Mutations in a nanobody against a Frankiaceae thioredoxin

Target thioredoxin: MRHADDETFAQIVLGSPVPVLVDFHADWCPPCRLMRPILGQIAAELAGRLRVVEVDVDASPKTALAYGVLAMPTMVVVRDGTRMATMVGARSRRRLLEDLAAYL

Starting nanobody (VHH): QVQLQESGGGLVQAGGSLRLSCAASGYTYGIYMMGWYRQAPGKEREFVAAILSSGKINYADSVKGRFTISRDNAKNTVYLQMNSLKPEDTAVYYCAASLLFDGYAYVYWGQGTQVTVSS

The two are predicted to dock like this:
């Protein structure tokens, strides 16, 4: 998985040639930790078709504010620089893949 | 819902100290994180310090060794002791509290208290 912050978000996420799944998280967030292994598996499985990027909301407050993040984890699908979907809360690998299918 | 009220802000000379307080009310039994963030004029909000219900504490690098976060055992109030204050600490300081729900953490914010550090 790649990391993006307020300085790199535009290049890594908005400039991506493939759809991006952005995970907004915080170190203190227990449900966010549940998602990390799932997101790692998806990043490996869908390499070349989907980029998976994590954003720490405490380290990147500008990006978190721009996406209105008040609950964690919040996962956003960005394609061609446009926010396509928002998913709030931890979910299973199966459910996440179902939620992503329309955007791949 | 959770309401947060900050107090203790004010004007202080560089090198001085202030103690901020944040009292939580409402549905406080589920709070597992309380913390402090700050926003200086023309800047984005930044993390300052947090304390978890476990007692784990995290600080931003810019305040380590100068600021101390603590929590009342009654569990409704968090404090930020700010020592060796610098003009760059000037900001509105916001209290934050997180409730943990099934599958997600939601953050509540206070209204903020102004801290001004003069040279």

The site on the target includes Trp28, the nearby helical residues Pro30 and Pro31, and Asp58, Pro61 and Lys62. The nanobody's CDR1 and CDR3 loops meet Trp28, its framework meets the Asp58 region, and CDR3 forms backbone hydrogen bonds with target loop residues Leu70, Met72 and Ala90.

Numbering runs sequentially along each chain, not by an antibody scheme. All mutations are in the nanobody, and each candidate is compared with the best design so far, called the reference. Structures and outcomes alike come from computation, not from experiment.

1. What does Met33Tyr do to the strength of the complex? It is predicted to weaken it greatly. Met33 in CDR1 rests against target Trp28, whereas the tyrosine candidate cannot be placed reliably on the target. In this reference, a rigid ring may fit beside the indole less easily than flexible methionine does.

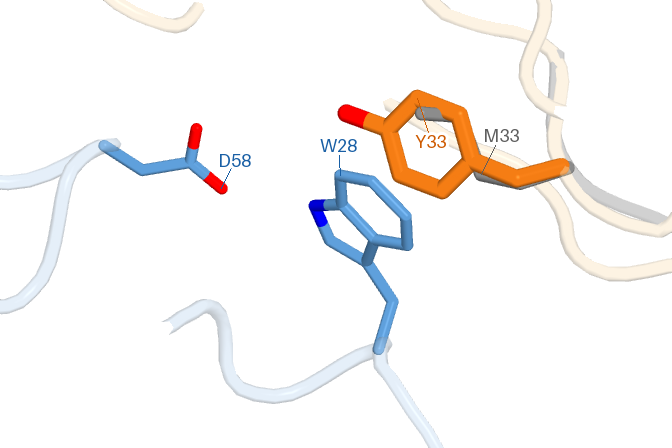
Met33Tyr is laid onto the earlier pose near target Trp28 and Asp58, with the old side chain gray, the new one orange and target residues blue. Here and below, any dashes link polar atoms that lie close in one sampled model; some don't hold up in repeat predictions, and the text doesn't count them.

2. Is the candidate with Leu52Phe and Ala105Pro an improvement or a regression? A large regression in predicted binding. Leu52 in CDR2 only grazes target Trp28, while Ala105 in CDR3 lies against it and hydrogen-bonds to the target's Met72 backbone. No dependable binding mode emerges. Proline lacks an amide hydrogen and could disrupt that backbone pairing, but either mutation may be responsible.

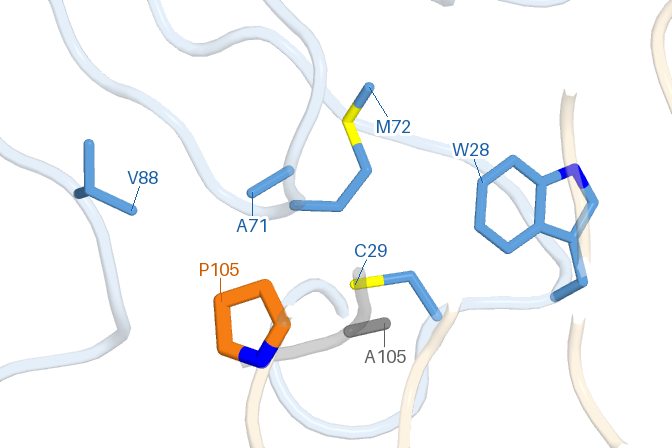
Ala105Pro is shown with target Trp28, Cys29, Ala71, Met72 and Val88.

3. How does Ala105Tyr affect affinity for the target? Predicted affinity falls steeply. Alanine sits close to target Trp28 and Met72, and with tyrosine the nanobody's placement becomes uncertain. A backbone held so near the target probably leaves little room for an aromatic ring.

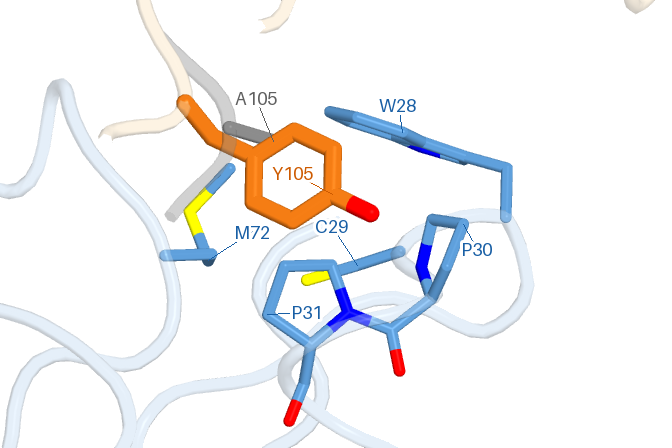
Ala105Tyr is laid onto the earlier pose beside target Trp28, Cys29, Pro30, Pro31 and Met72.

4. Does Ser98Gly cost anything in binding? Yes, the computed loss is large. Ser98 in CDR3 contacts target Trp28, and the glycine candidate yields no trustworthy complex. Removing the side chain may leave a gap by the indole or make the loop too flexible.

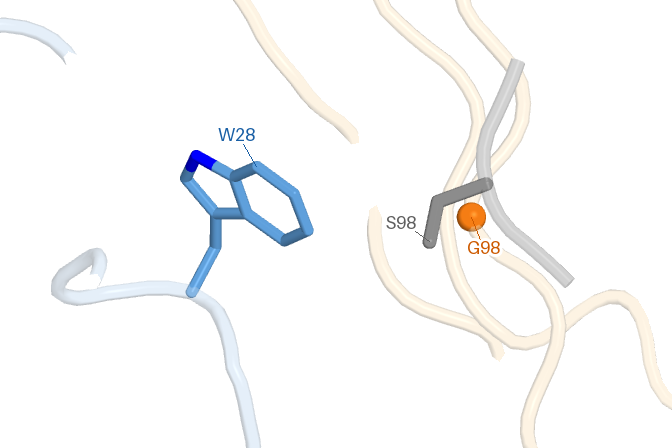
Ser98Gly is shown beside target Trp28.

5. What does Tyr32Asn do to the strength of the complex? It is predicted to strengthen it. Tyr32 in CDR1 hydrogen-bonds to the backbone of target Trp28 and leans on Trp28 and Pro30. Asparagine keeps the bond without the packing, and nanobody Leu100 loses its contact with target Pro31. A compact amide may make this bond with less crowding. The candidate becomes the reference.

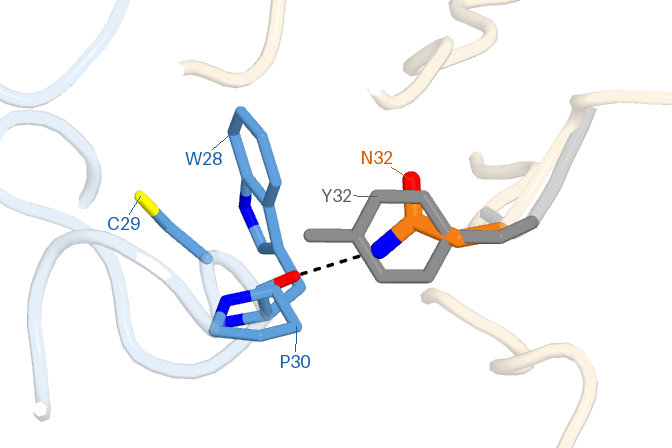
Tyr32Asn is shown with target Trp28, Cys29 and Pro30.

6. Is Leu100Ser a step forward or back from the reference? A step back in predicted binding. Leu100 in CDR3 lies against target Pro30, while serine scarcely reaches Pro30 or Pro31. The hydrogen bonds from nanobody Asn32 to target Trp28 and from nanobody Val107 to target Leu70 disappear. Asn32 now touches Pro30, and target Asp27 gains a salt bridge with nanobody Lys56 and a hydrogen bond with nanobody Asn58. These gains apparently do not make up for the lost bonds and nonpolar cover.

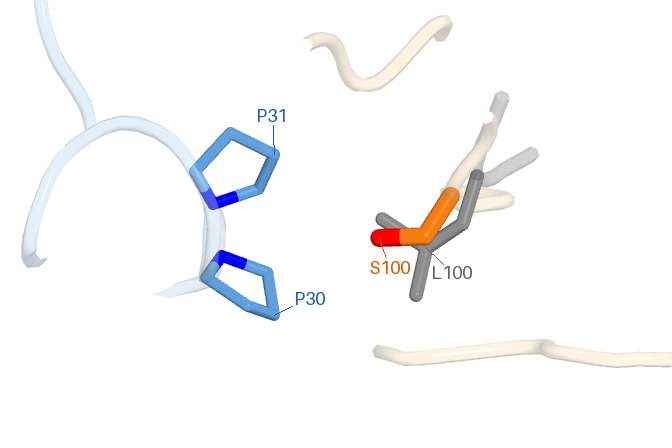
Leu100Ser is shown with target Pro30 and Pro31.

7. What effect does Tyr106Arg have on affinity? Modelled affinity increases. Tyr106 in CDR3 rests on target Leu70 and Ala71, which arginine only brushes. No new salt bridge or hydrogen bond appears, so the contacts do not explain the gain. Arg106 joins Asn32 in the reference.

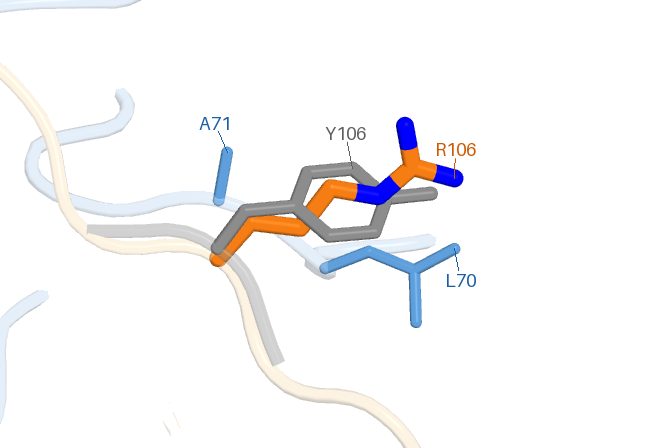
Tyr106Arg is shown with target Leu70 and Ala71.

8. Does Leu100Trp carry a cost in binding? Yes, a heavy one is predicted. Leucine fits against target Pro30, but the tryptophan candidate has no well-defined position on the target. Since serine also fares worse, this spot seems to suit a nonpolar side chain of moderate size.

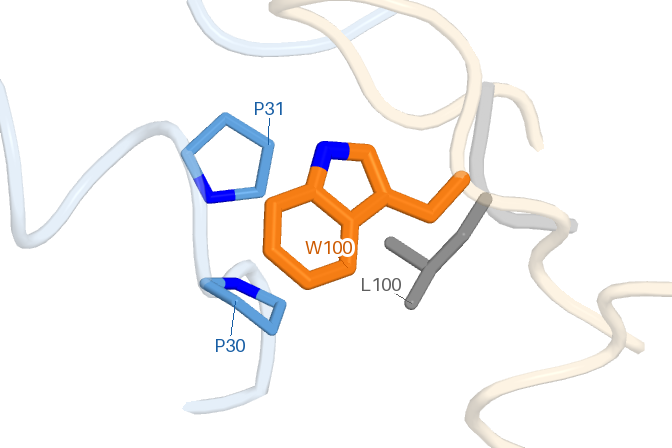
Leu100Trp is shown beside target Pro30 and Pro31.

9. What do Gly103Ile and Val107Ile together do to the complex? They are expected to weaken it severely. In CDR3, Gly103 pairs its backbone with target Ala90, and Val107 pairs with target Leu70 while touching Trp28. The candidate's arrangement is too uncertain to interpret. Added bulk may disturb either pairing, but the two effects cannot be separated.

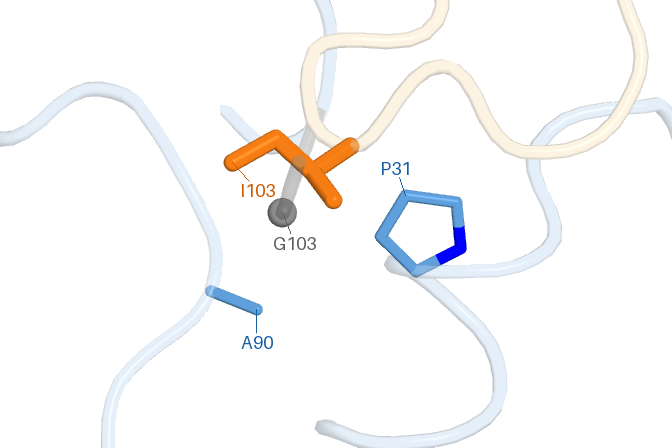
Gly103Ile is shown with target Pro31 and Ala90.

10. Is Gly103Gln an improvement or a regression? A large regression in computed binding. The backbone hydrogen bond to target Ala90 is lost, and glutamine makes only glancing contact with target Pro31 and Met72. Its long side chain seems to unseat this part of the loop while offering little in return.

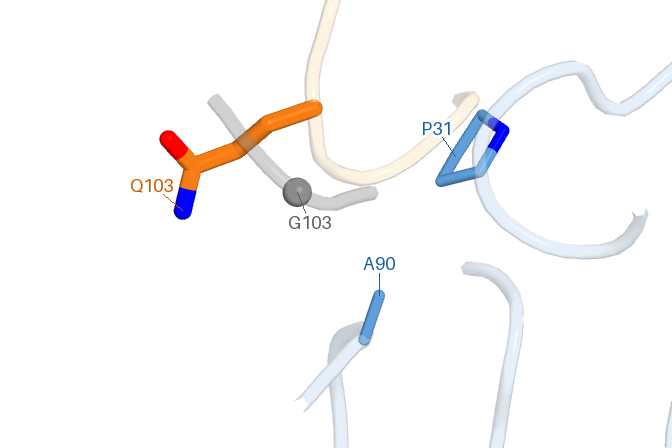
Gly103Gln is shown near target Pro31 and Ala90.

11. How does Met33Tyr affect affinity now that the reference carries Asn32 and Arg106? Predicted affinity is about the same, and the reference keeps methionine. The nanobody shifts, and its residue 33 trades target Trp28 for Asp58. Nanobody Asn32 touches Trp28 instead of hydrogen-bonding to it. Framework Tyr37 gives up its bond and packing with Asp58 and, along with framework Arg45, meets target Leu65. The contrast with the first candidate suggests that tyrosine's effect depends on the surrounding sequence.

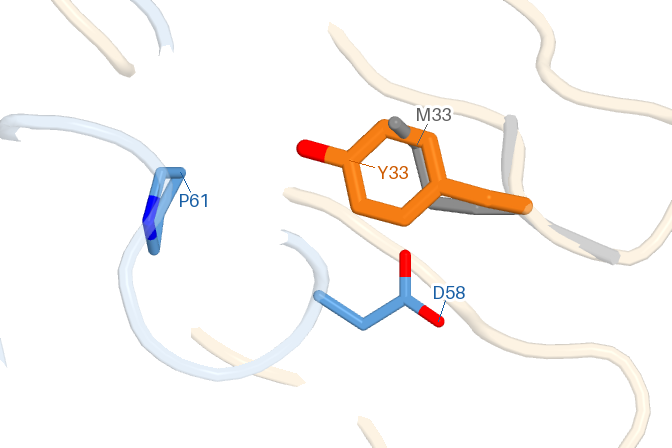
Met33Tyr is shown near target Asp58 and Pro61, with the old nanobody laid onto the new pose.

12. Does Gly103Leu cost any binding? Yes, a great deal in the prediction. Glycine's backbone bonds to target Ala90, whereas the leucine candidate finds no convincing fit. As with glutamine, the side chain may be too large to let the backbones meet.

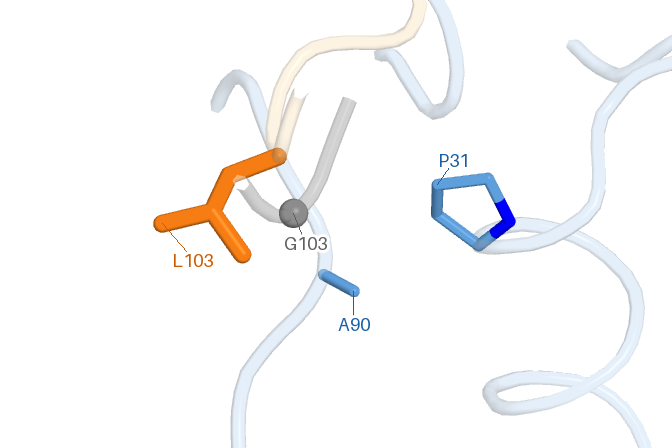
Gly103Leu is shown beside target Pro31 and Ala90.

13. What does Leu52Phe alone do to the strength of the complex? It weakens the modelled complex sharply. In the current reference, Leu52 sits against target Trp28. Phenylalanine does too, and nanobody Val107 even gains packing with target Leu70, so the contacts leave the loss unexplained.

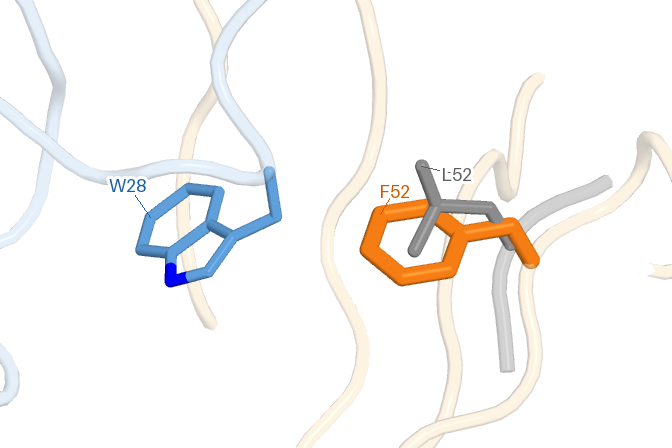
Leu52Phe is shown with target Trp28.

14. Is Ser98Leu better or worse than the reference? Far worse in predicted binding. Serine tucks against target Trp28, but with leucine the complex cannot be modelled with any assurance. Given the glycine result, this position appears to need a side chain, but only a small one.

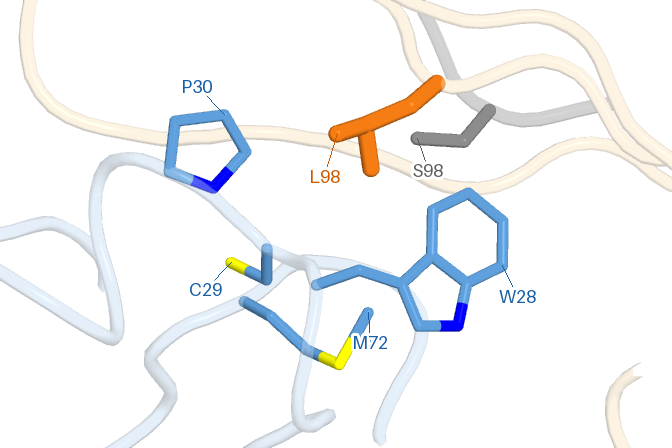
Ser98Leu is shown with target Trp28, Cys29, Pro30 and Met72.

15. How does Leu52Val affect affinity? No discernible change is predicted, and leucine stays in the reference. The shorter valine contacts target Asp58 in place of Trp28, apparently an even trade. Aliphatic side chains seem better tolerated here than phenylalanine's ring.

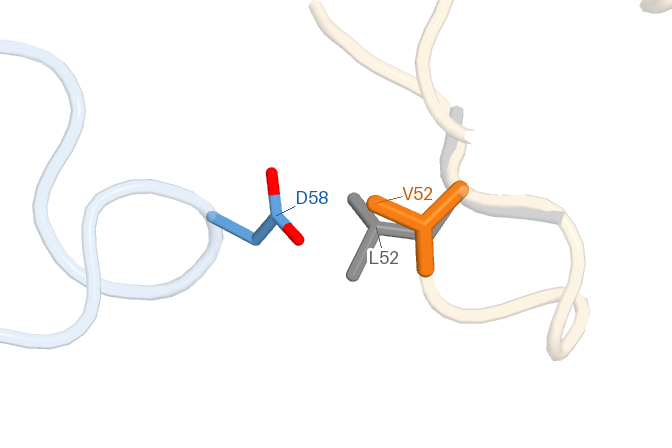
Leu52Val is shown near target Asp58, with the old nanobody laid onto the new pose.

16. Do Gly103Asn and Ala105Val together cost anything in binding? No, predicted binding improves, and both are kept. Asn103 retains the backbone pairing with target Ala90, adds a side-chain hydrogen bond to that backbone, and nestles against Gly89 and Ala90. Val105 retains the backbone bond to target Met72 and contacts Cys29 and Met72, where alanine contacts Trp28 and Cys29. A short amide may suit the exposed backbone while valine fills a small nonpolar space, but neither mutation can be credited alone.

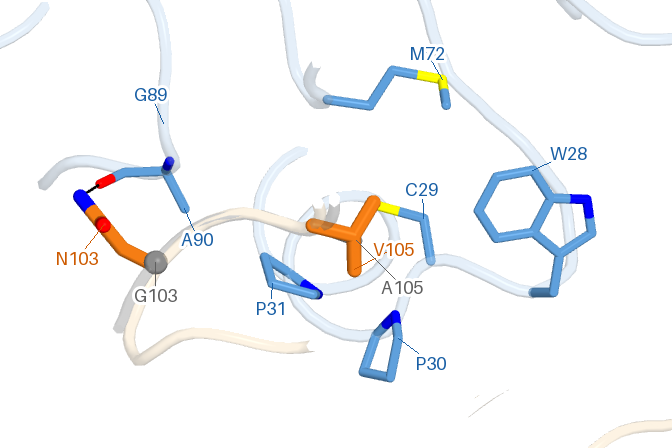
Gly103Asn and Ala105Val are shown with target residues including Trp28, Cys29, Met72, Gly89 and Ala90.

The best design overall carries Tyr32Asn, Gly103Asn, Ala105Val and Tyr106Arg. Its interface is modelled with confidence, and it is predicted to bind far better than the starting nanobody.

Final nanobody: QVQLQESGGGLVQAGGSLRLSCAASGYTYGINMMGWYRQAPGKEREFVAAILSSGKINYADSVKGRFTISRDNAKNTVYLQMNSLKPEDTAVYYCAASLLFDNYVRVYWGQGTQVTVSS

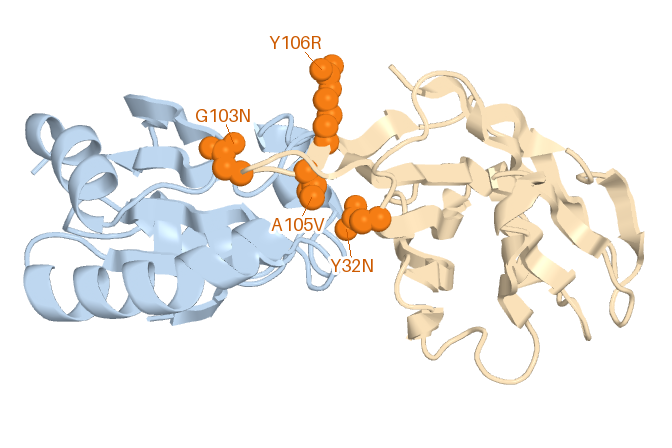
The whole final complex is shown with the target pale blue, the nanobody pale orange and the side chains that differ from the start as orange spheres.

Against this thioredoxin, the predictions favor a CDR3 whose backbone pairs with target Ala90, Met72 and Leu70 through nanobody positions 103, 105 and 107. Compact side chains suit these positions, with Asn103 and Val105 together doing best alongside Val107. At nanobody position 106, arginine is preferred to tyrosine despite making little contact.

Around target Trp28, the favored nanobody has a small hydrogen-bonding residue at 32, methionine at 33, an aliphatic residue at 52 and serine at 98. Its mid-sized, nonpolar Leu100 covers target Pro30 and Pro31. Framework Tyr37 and Phe47 meet target Asp58, and framework Glu44 meets target Lys62, though no candidate varies them.

The predictions disfavor glycine or leucine at nanobody position 98, serine or tryptophan at 100, glutamine or leucine at 103, and the aromatic residues tried at 52 and 105. Tyrosine at 33 is at best neutral. Proline at 105 and isoleucine at 103 or 107 remain suspect, since they appear only in pairs that fare poorly.